Design review of a minibinder against a Croceimicrobium phosphotyrosine protein phosphatase I domain-containing protein

The binder covered a surface made of a short helix and the loops around it, where exposed backbone and small nonpolar patches lay among charged side chains. The target, a phosphotyrosine protein phosphatase I domain-containing protein from Croceimicrobium, had this sequence: MSQILIVGQENAIRSQMLEGILKKILGHKSRIYSCGFEPSGVDPQAIRAMAEEQVVIAGHTSDALEEFHSFQFDHIFFFPIEKEEHIQSLFPQSKLIHLAIPEISGYGGLERLEQIRRLRSDLQEKAQELIAGYLS

The starting design, a 77-residue minibinder that met the target with two helices, was: GILRILELLVEILESIIWYYNRKFQRARRNRGNPEARRLYQIILPILGELLLEVVAEEKRERERVRRSRRRRRRRHR

The two are predicted to dock like this:
């Protein structure tokens, strides 16, 4: 069974949403985890946006990268490009794939929710690309 | 109406979760307070589940309104 780690900065939005999306698509075929360098809790608008697509991330926690130090992962998808060498040093046998998708800032409001909904669509497309290219 | 109340509840719950997310982040940075960190790890999933329930009810109420509009359109055709 393949193991996948998704590494964000705060493990609040992008990495949480992608974890949910990949779990929905891959089901029992892969073990999927997410973490961050500075965990800050799951974003409530991310919870709301994913629930609209029948994906539940409400019970997730934001976890620190250090909690996965002893794990082995086949693939690592990561957002903070400046952290690539650090991530690789912790997981020397993992294949690292950078996701050039920017973080959403701020809090609350309808404009921000629409940004998160657009991010959801972008991540759904990216998930299909990752599955076709690396996880099939 | 009912839909407006549900929309307000979603906004309130999102604000409460945002508040506790910040307290959780602060507690993780302050390694000397593990009891606070554990408390937030209990509270945040509960608040998230509550938000999910209210969002689900909001979705059901929107569908009731949509079905009512479709029935009115069929009668006036």

All structures, and every judgement of whether a mutation helped, hurt or preserved binding, were computed rather than measured. Each candidate was compared with its parent, the best design at that point.

The first candidate was p.Trp18Val+p.Glu58Ala. Trp18, in the binder's first helix, lay against target Pro44 and Tyr107, while Glu58, in the second, formed a salt bridge with target Arg48. The bottom line was far poorer predicted binding, and the starting design stayed. No reliable bound arrangement emerged. Losing the large ring, the charge pair or both could have been responsible.

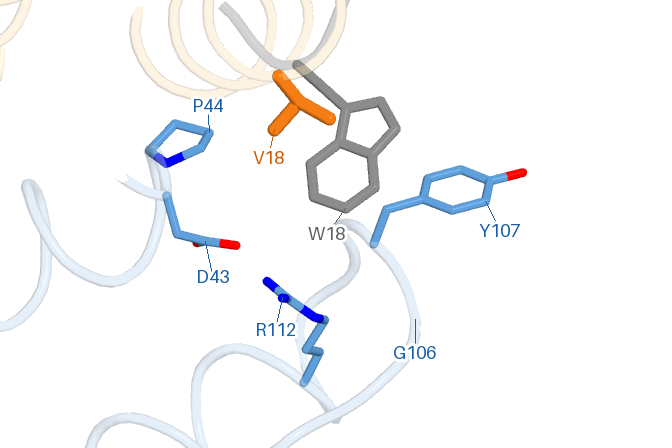
The p.Trp18Val site with target Pro44 and Tyr107, showing the old side chain in gray, the new one in orange and target residues in blue. Throughout, dashed lines are the polar contacts of just the one model drawn; the description keeps to bonds found in a majority of the models.

Next, p.Glu49Trp replaced a second-helix glutamate that only grazed target Ala58 and Gly59. It was predicted to strengthen binding and became the parent. The tryptophan rested on target Val56, Ala58 and Gly59, a largely nonpolar stretch of loop that probably suited a broad ring better than a carboxylate.

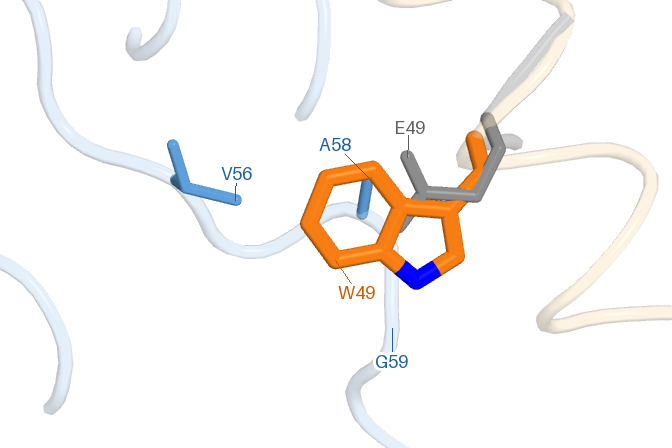
The p.Glu49Trp site with target Val56, Ala58 and Gly59.

Candidate p.Ile17Glu changed a first-helix residue that leaned on target Pro44. Computed binding was greatly weakened relative to the parent, which was retained. The variant could not be placed with confidence, plausibly because burying a charge against proline costs hydration and offers no polar partner in return.

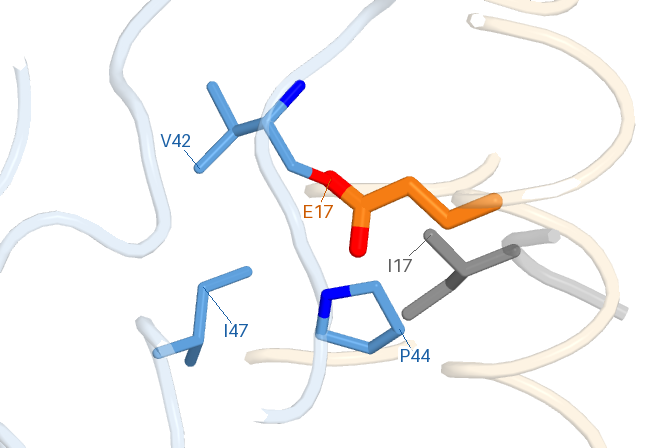
The p.Ile17Glu site with target Val42, Pro44 and Ile47.

One turn along, p.Asn21Gln lengthened a side chain that touched target Ser40 and Gly41 and hydrogen-bonded to the Val42 backbone. The prediction was essentially no change in binding, so the parent stood. Glutamine kept that bond and also reached the backbone of target Ala58 and His60, but the binder shifted and its Ile17 left target Pro44. Gains and losses may have cancelled.

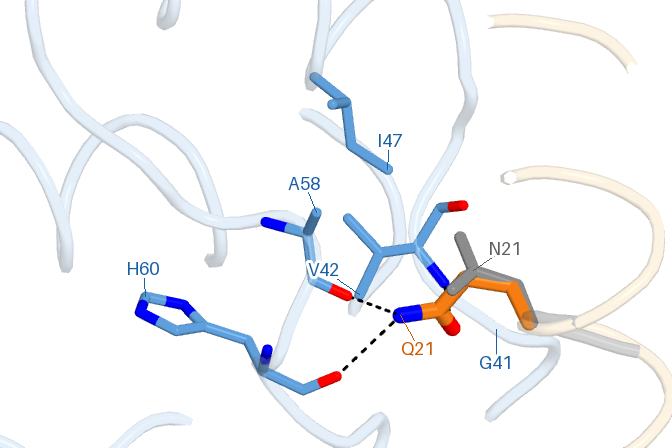
The p.Asn21Gln site with target Val42, Ala58 and His60.

In the second helix, p.Val55Phe replaced a valine lying against target Arg48. The variant was predicted to associate far less readily than the parent and was dropped. With no dependable model of the complex, crowding of the target helix by the ring was only a possible explanation.

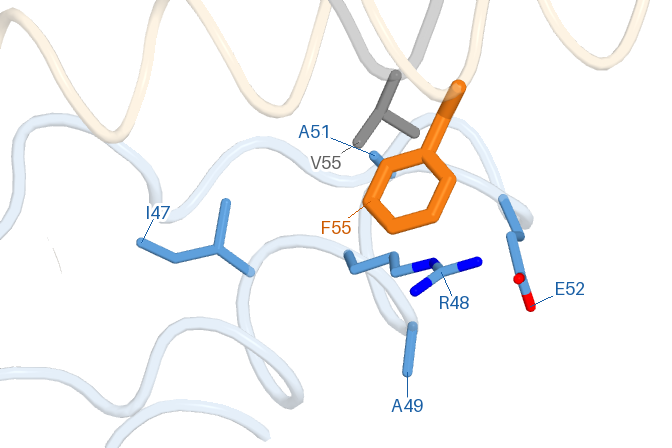
The p.Val55Phe site with target Arg48, Ala51 and Glu52.

Candidate p.Gln41Asn shortened a second-helix residue in contact with target Thr61. It was expected to lower affinity sharply and was not kept. Asparagine made no lasting target contact, and binder Leu51 lost target Ile47, although binder Arg28 gained a salt bridge to target Glu67. The shorter amide probably lacked the necessary reach.

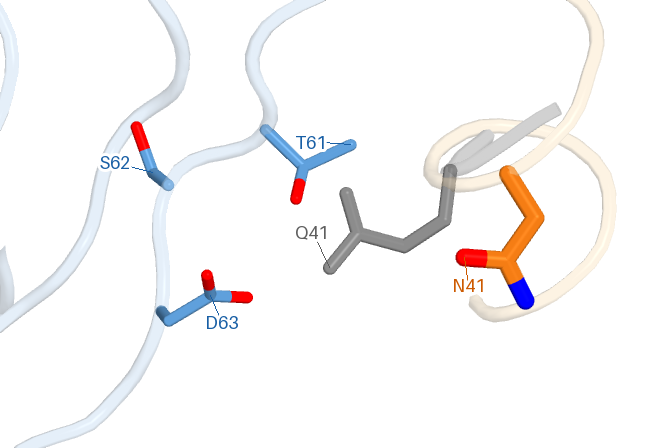
The p.Gln41Asn site with target Thr61, Ser62 and Asp63.

At the same position, p.Gln41His put a ring in place of the glutamine that met target Thr61. The predicted result was much poorer binding, leaving the parent in place. Histidine only brushed that threonine, while binder Asn21 and Phe24 lost target Ser40 and Gly41, respectively. Neither replacement seemed to reproduce glutamine's fit, though these modest contact changes did not fully explain such large drops.

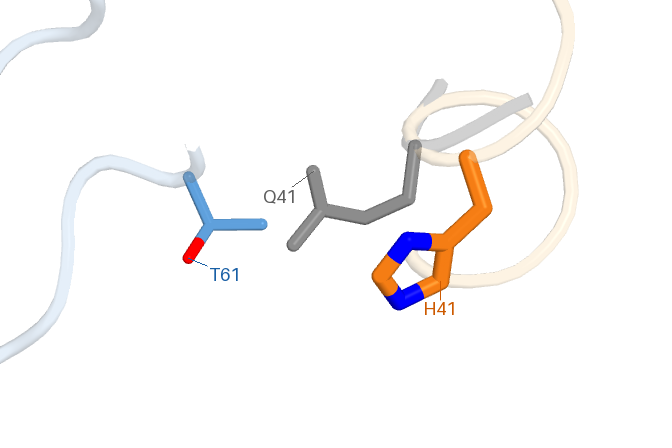
The p.Gln41His site with target Thr61.

Candidate p.Asn21Leu substituted a nonpolar side chain for the amide that sat on target Ser40 and Gly41 and bonded to the Val42 backbone. It weakened modelled binding severely and was set aside. No trustworthy pose was found. Since glutamine had been tolerated and the leucine side chain cannot hydrogen-bond, the link to the target backbone probably mattered.

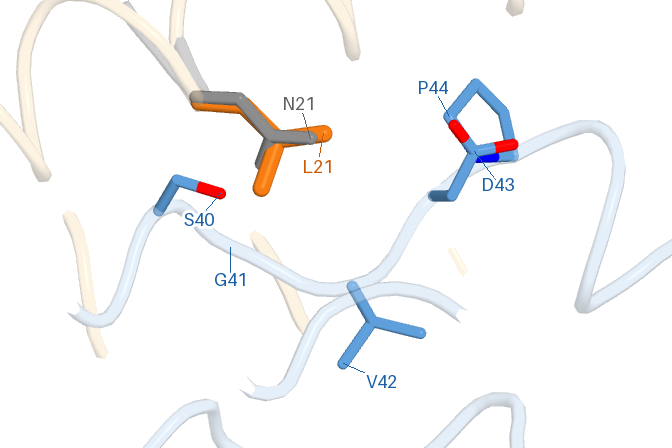
The p.Asn21Leu site with target Ser40, Gly41 and Val42.

The pair p.Leu51Ala+p.Val55Ala altered the second helix, where the leucine covered target Pro44 and Ile47 and the valine met target Arg48. Binding was computed to be far weaker than the parent's, and neither mutation was kept. Both alanines merely skimmed the target, the binder moved, and its Asn21 lost the backbone bond to target Val42. Reduced nonpolar packing was a likely cause, but the two mutations' effects could not be separated.

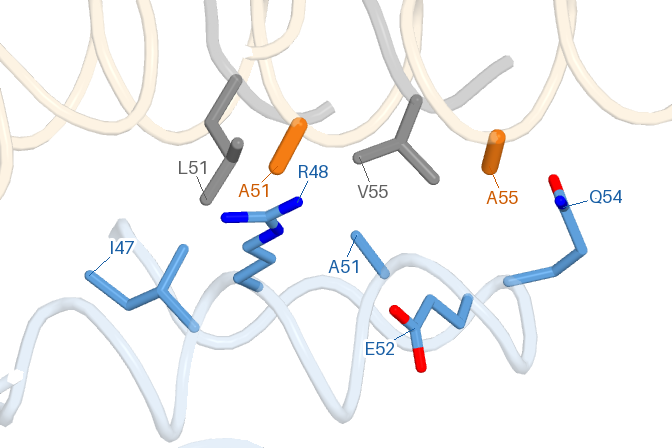
The p.Leu51Ala+p.Val55Ala sites with target Ile47, Arg48, Ala51 and Glu52.

Candidate p.Trp18Tyr exchanged the first-helix ring that, in this parent, touched target Asp43, Pro44, Tyr107 and Arg112. The prediction was a better binder, and it became the parent, carrying Trp49 with it. Tyrosine lay against target Asp43, Pro44, Tyr107 and Gly108, and hydrogen-bonded to Asp43, Arg112 and the Gly108 backbone. It appeared to preserve aromatic packing while offering a hydroxyl to the polar groups nearby.

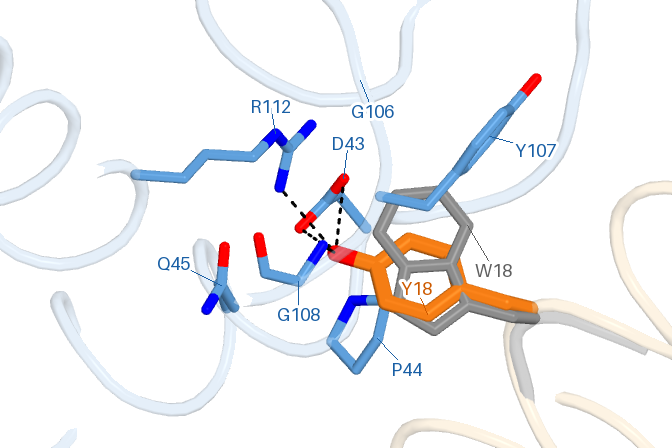
The p.Trp18Tyr site with target Asp43, Pro44, Tyr107, Gly108 and Arg112.

Next came p.Asn21Gln+p.Arg28Lys in the first helix. The asparagine contacted target Ser40 through Val42, and the arginine lay on target Pro39 with salt bridges to Glu38 and Glu66. This variant was expected to associate less readily, so the parent remained. Glutamine again bonded to the backbone of target Val42, Ala58 and His60, while lysine paired with target Asp63 and Glu67 and bonded to the Ser62 backbone. The binder shifted, separating its Ile17 from target Pro44 and its Tyr18 from target Asp43. Lysine was not necessarily to blame, because glutamine might have become costly once Tyr18 was present.

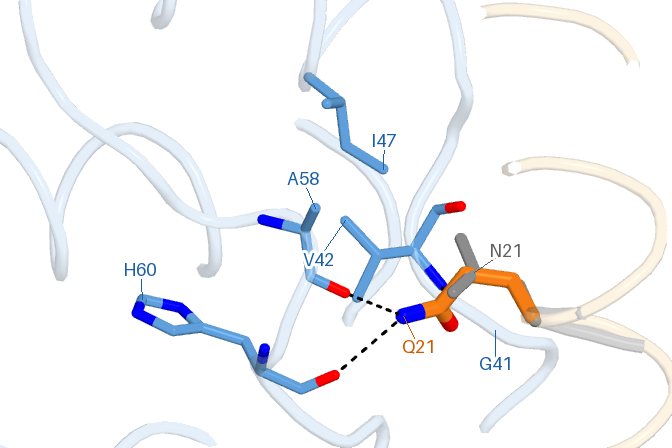
The p.Asn21Gln site in the double mutant, with target Val42, Ala58 and His60.

Candidate p.Glu14Lys reversed the charge of a first-helix residue that touched target Pro44 and formed a salt bridge with Arg48. It was expected to lower affinity greatly and was discarded. The binder found no convincing placement, consistent with attraction to that arginine turning into repulsion.

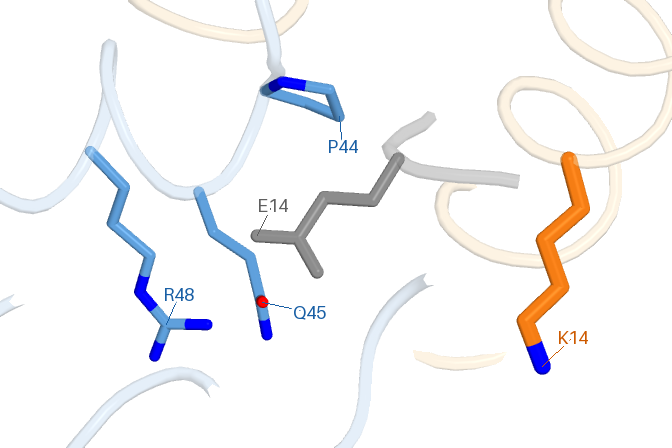
The p.Glu14Lys site with target Pro44, Gln45 and Arg48.

Further along that helix, p.Phe24Leu replaced a ring spread over target Pro39, Ser40 and Gly41. The upshot was far poorer predicted binding, and phenylalanine stayed. Leucine met target Thr61 instead, in a shifted pose where binder Ile17 lost target Pro44 and binder Tyr18 lost target Asp43. A flat ring may have held this shallow loop better than a branched side chain could.

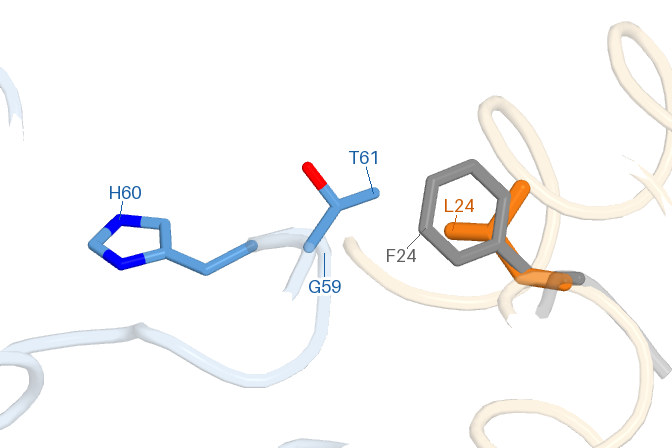
The p.Phe24Leu site with target Gly59, His60 and Thr61.

Candidate p.Pro45Ala changed a second-helix proline that rested on target Gly59. It was predicted to weaken binding substantially and was not adopted. Alanine had no consistent target contact. New contacts appeared elsewhere, but binder Tyr18 lost its bond to target Gly108, and binder Phe24 and Arg28 lost target Gly41 and Pro39, respectively. Although alanine usually favors helices, proline may have supplied both a close fit and a useful helix shape.

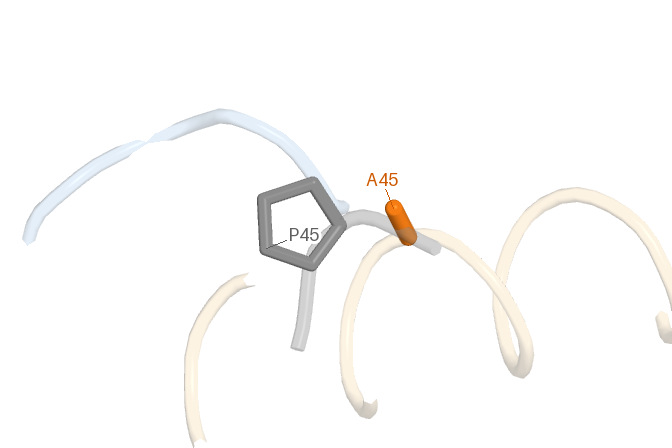
The p.Pro45Ala site, with no target residue near enough to be drawn.

The pair p.Leu52Tyr+p.Ala56Arg changed adjacent turns of the second helix, where the leucine touched target Val56 and Ala58 and the alanine had no regular partner. The computed verdict was a better binder, and both mutations passed into the parent. Tyrosine kept leucine's contacts and added target Ala51. Arginine bonded to the backbone of target Ala51 and Glu52 and lay against Ala51 and Gln54. Wider packing and hydrogen bonds at the end of the target helix could each have helped, as neither mutation was tried alone.

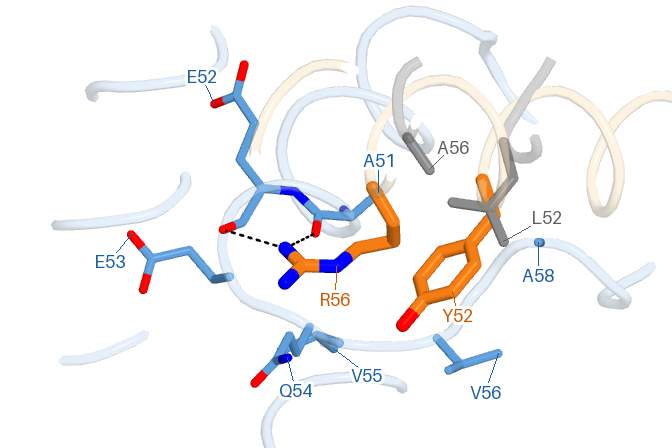
The p.Leu52Tyr+p.Ala56Arg sites with target Ala51, Glu52, Gln54, Val56 and Ala58.

Candidate p.Ile17Met replaced the first-helix isoleucine on target Pro44. It was expected to leave affinity about intact, and the parent was retained. Methionine touched both target Pro44 and Ile47. Together with the glutamate result, this suggested that nonpolar character mattered more here than exact shape.

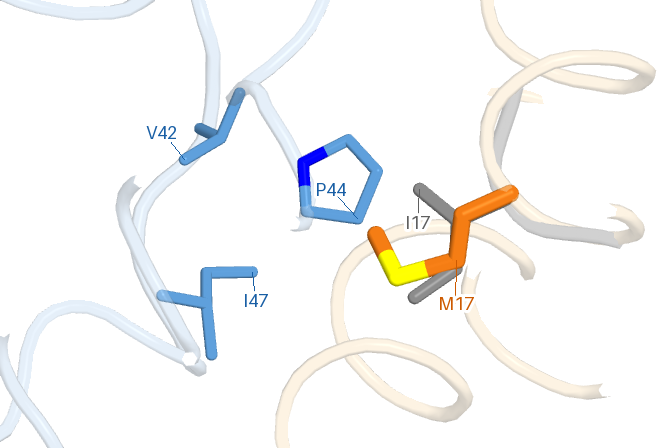
The p.Ile17Met site with target Val42, Pro44 and Ile47.

The best design overall was p.Trp18Tyr+p.Glu49Trp+p.Leu52Tyr+p.Ala56Arg, with a confidently modelled interface and far better predicted binding than the start. Its sequence was: GILRILELLVEILESIIYYYNRKFQRARRNRGNPEARRLYQIILPILGWLLYEVVREEKRERERVRRSRRRRRRRHR

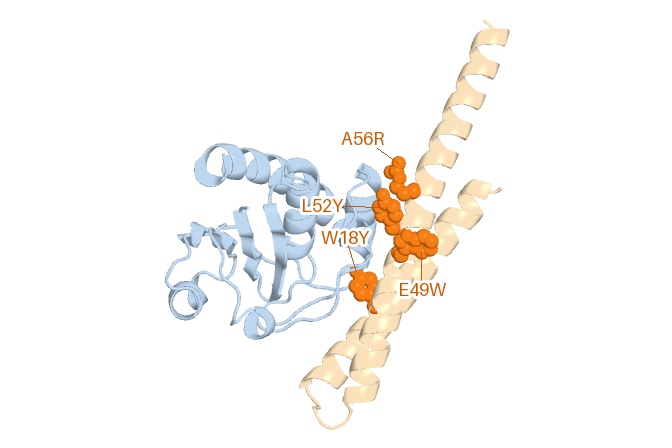
The final complex, with the target in pale blue, the binder in pale orange and side chains that differ from the start as orange spheres.

On the binder's first helix, the predictions favored an acid at 14 facing target Arg48, a nonpolar residue at 17 on target Pro44, and tyrosine at 18 bonding to target Asp43 and Arg112. They also favored an amide at 21 for the target Val42 backbone and phenylalanine at 24 over target Pro39 to Gly41.

On the second helix, they favored glutamine at 41, proline at 45, medium-sized aliphatic residues at 51 and 55, and tyrosine at 52 together with arginine at 56. Tryptophan at 49 helped when introduced, though neither it nor binder Gln41 was among the final model's main contacts. The changes to avoid, by these predictions, were a positive charge facing target Arg48, an acid at binder position 17, loss of hydrogen bonding at 21, a bulky ring at 55, and trimming 51 and 55 together. Extra contacts brought no predicted gain when they came with a shift that pulled the first helix from its partners.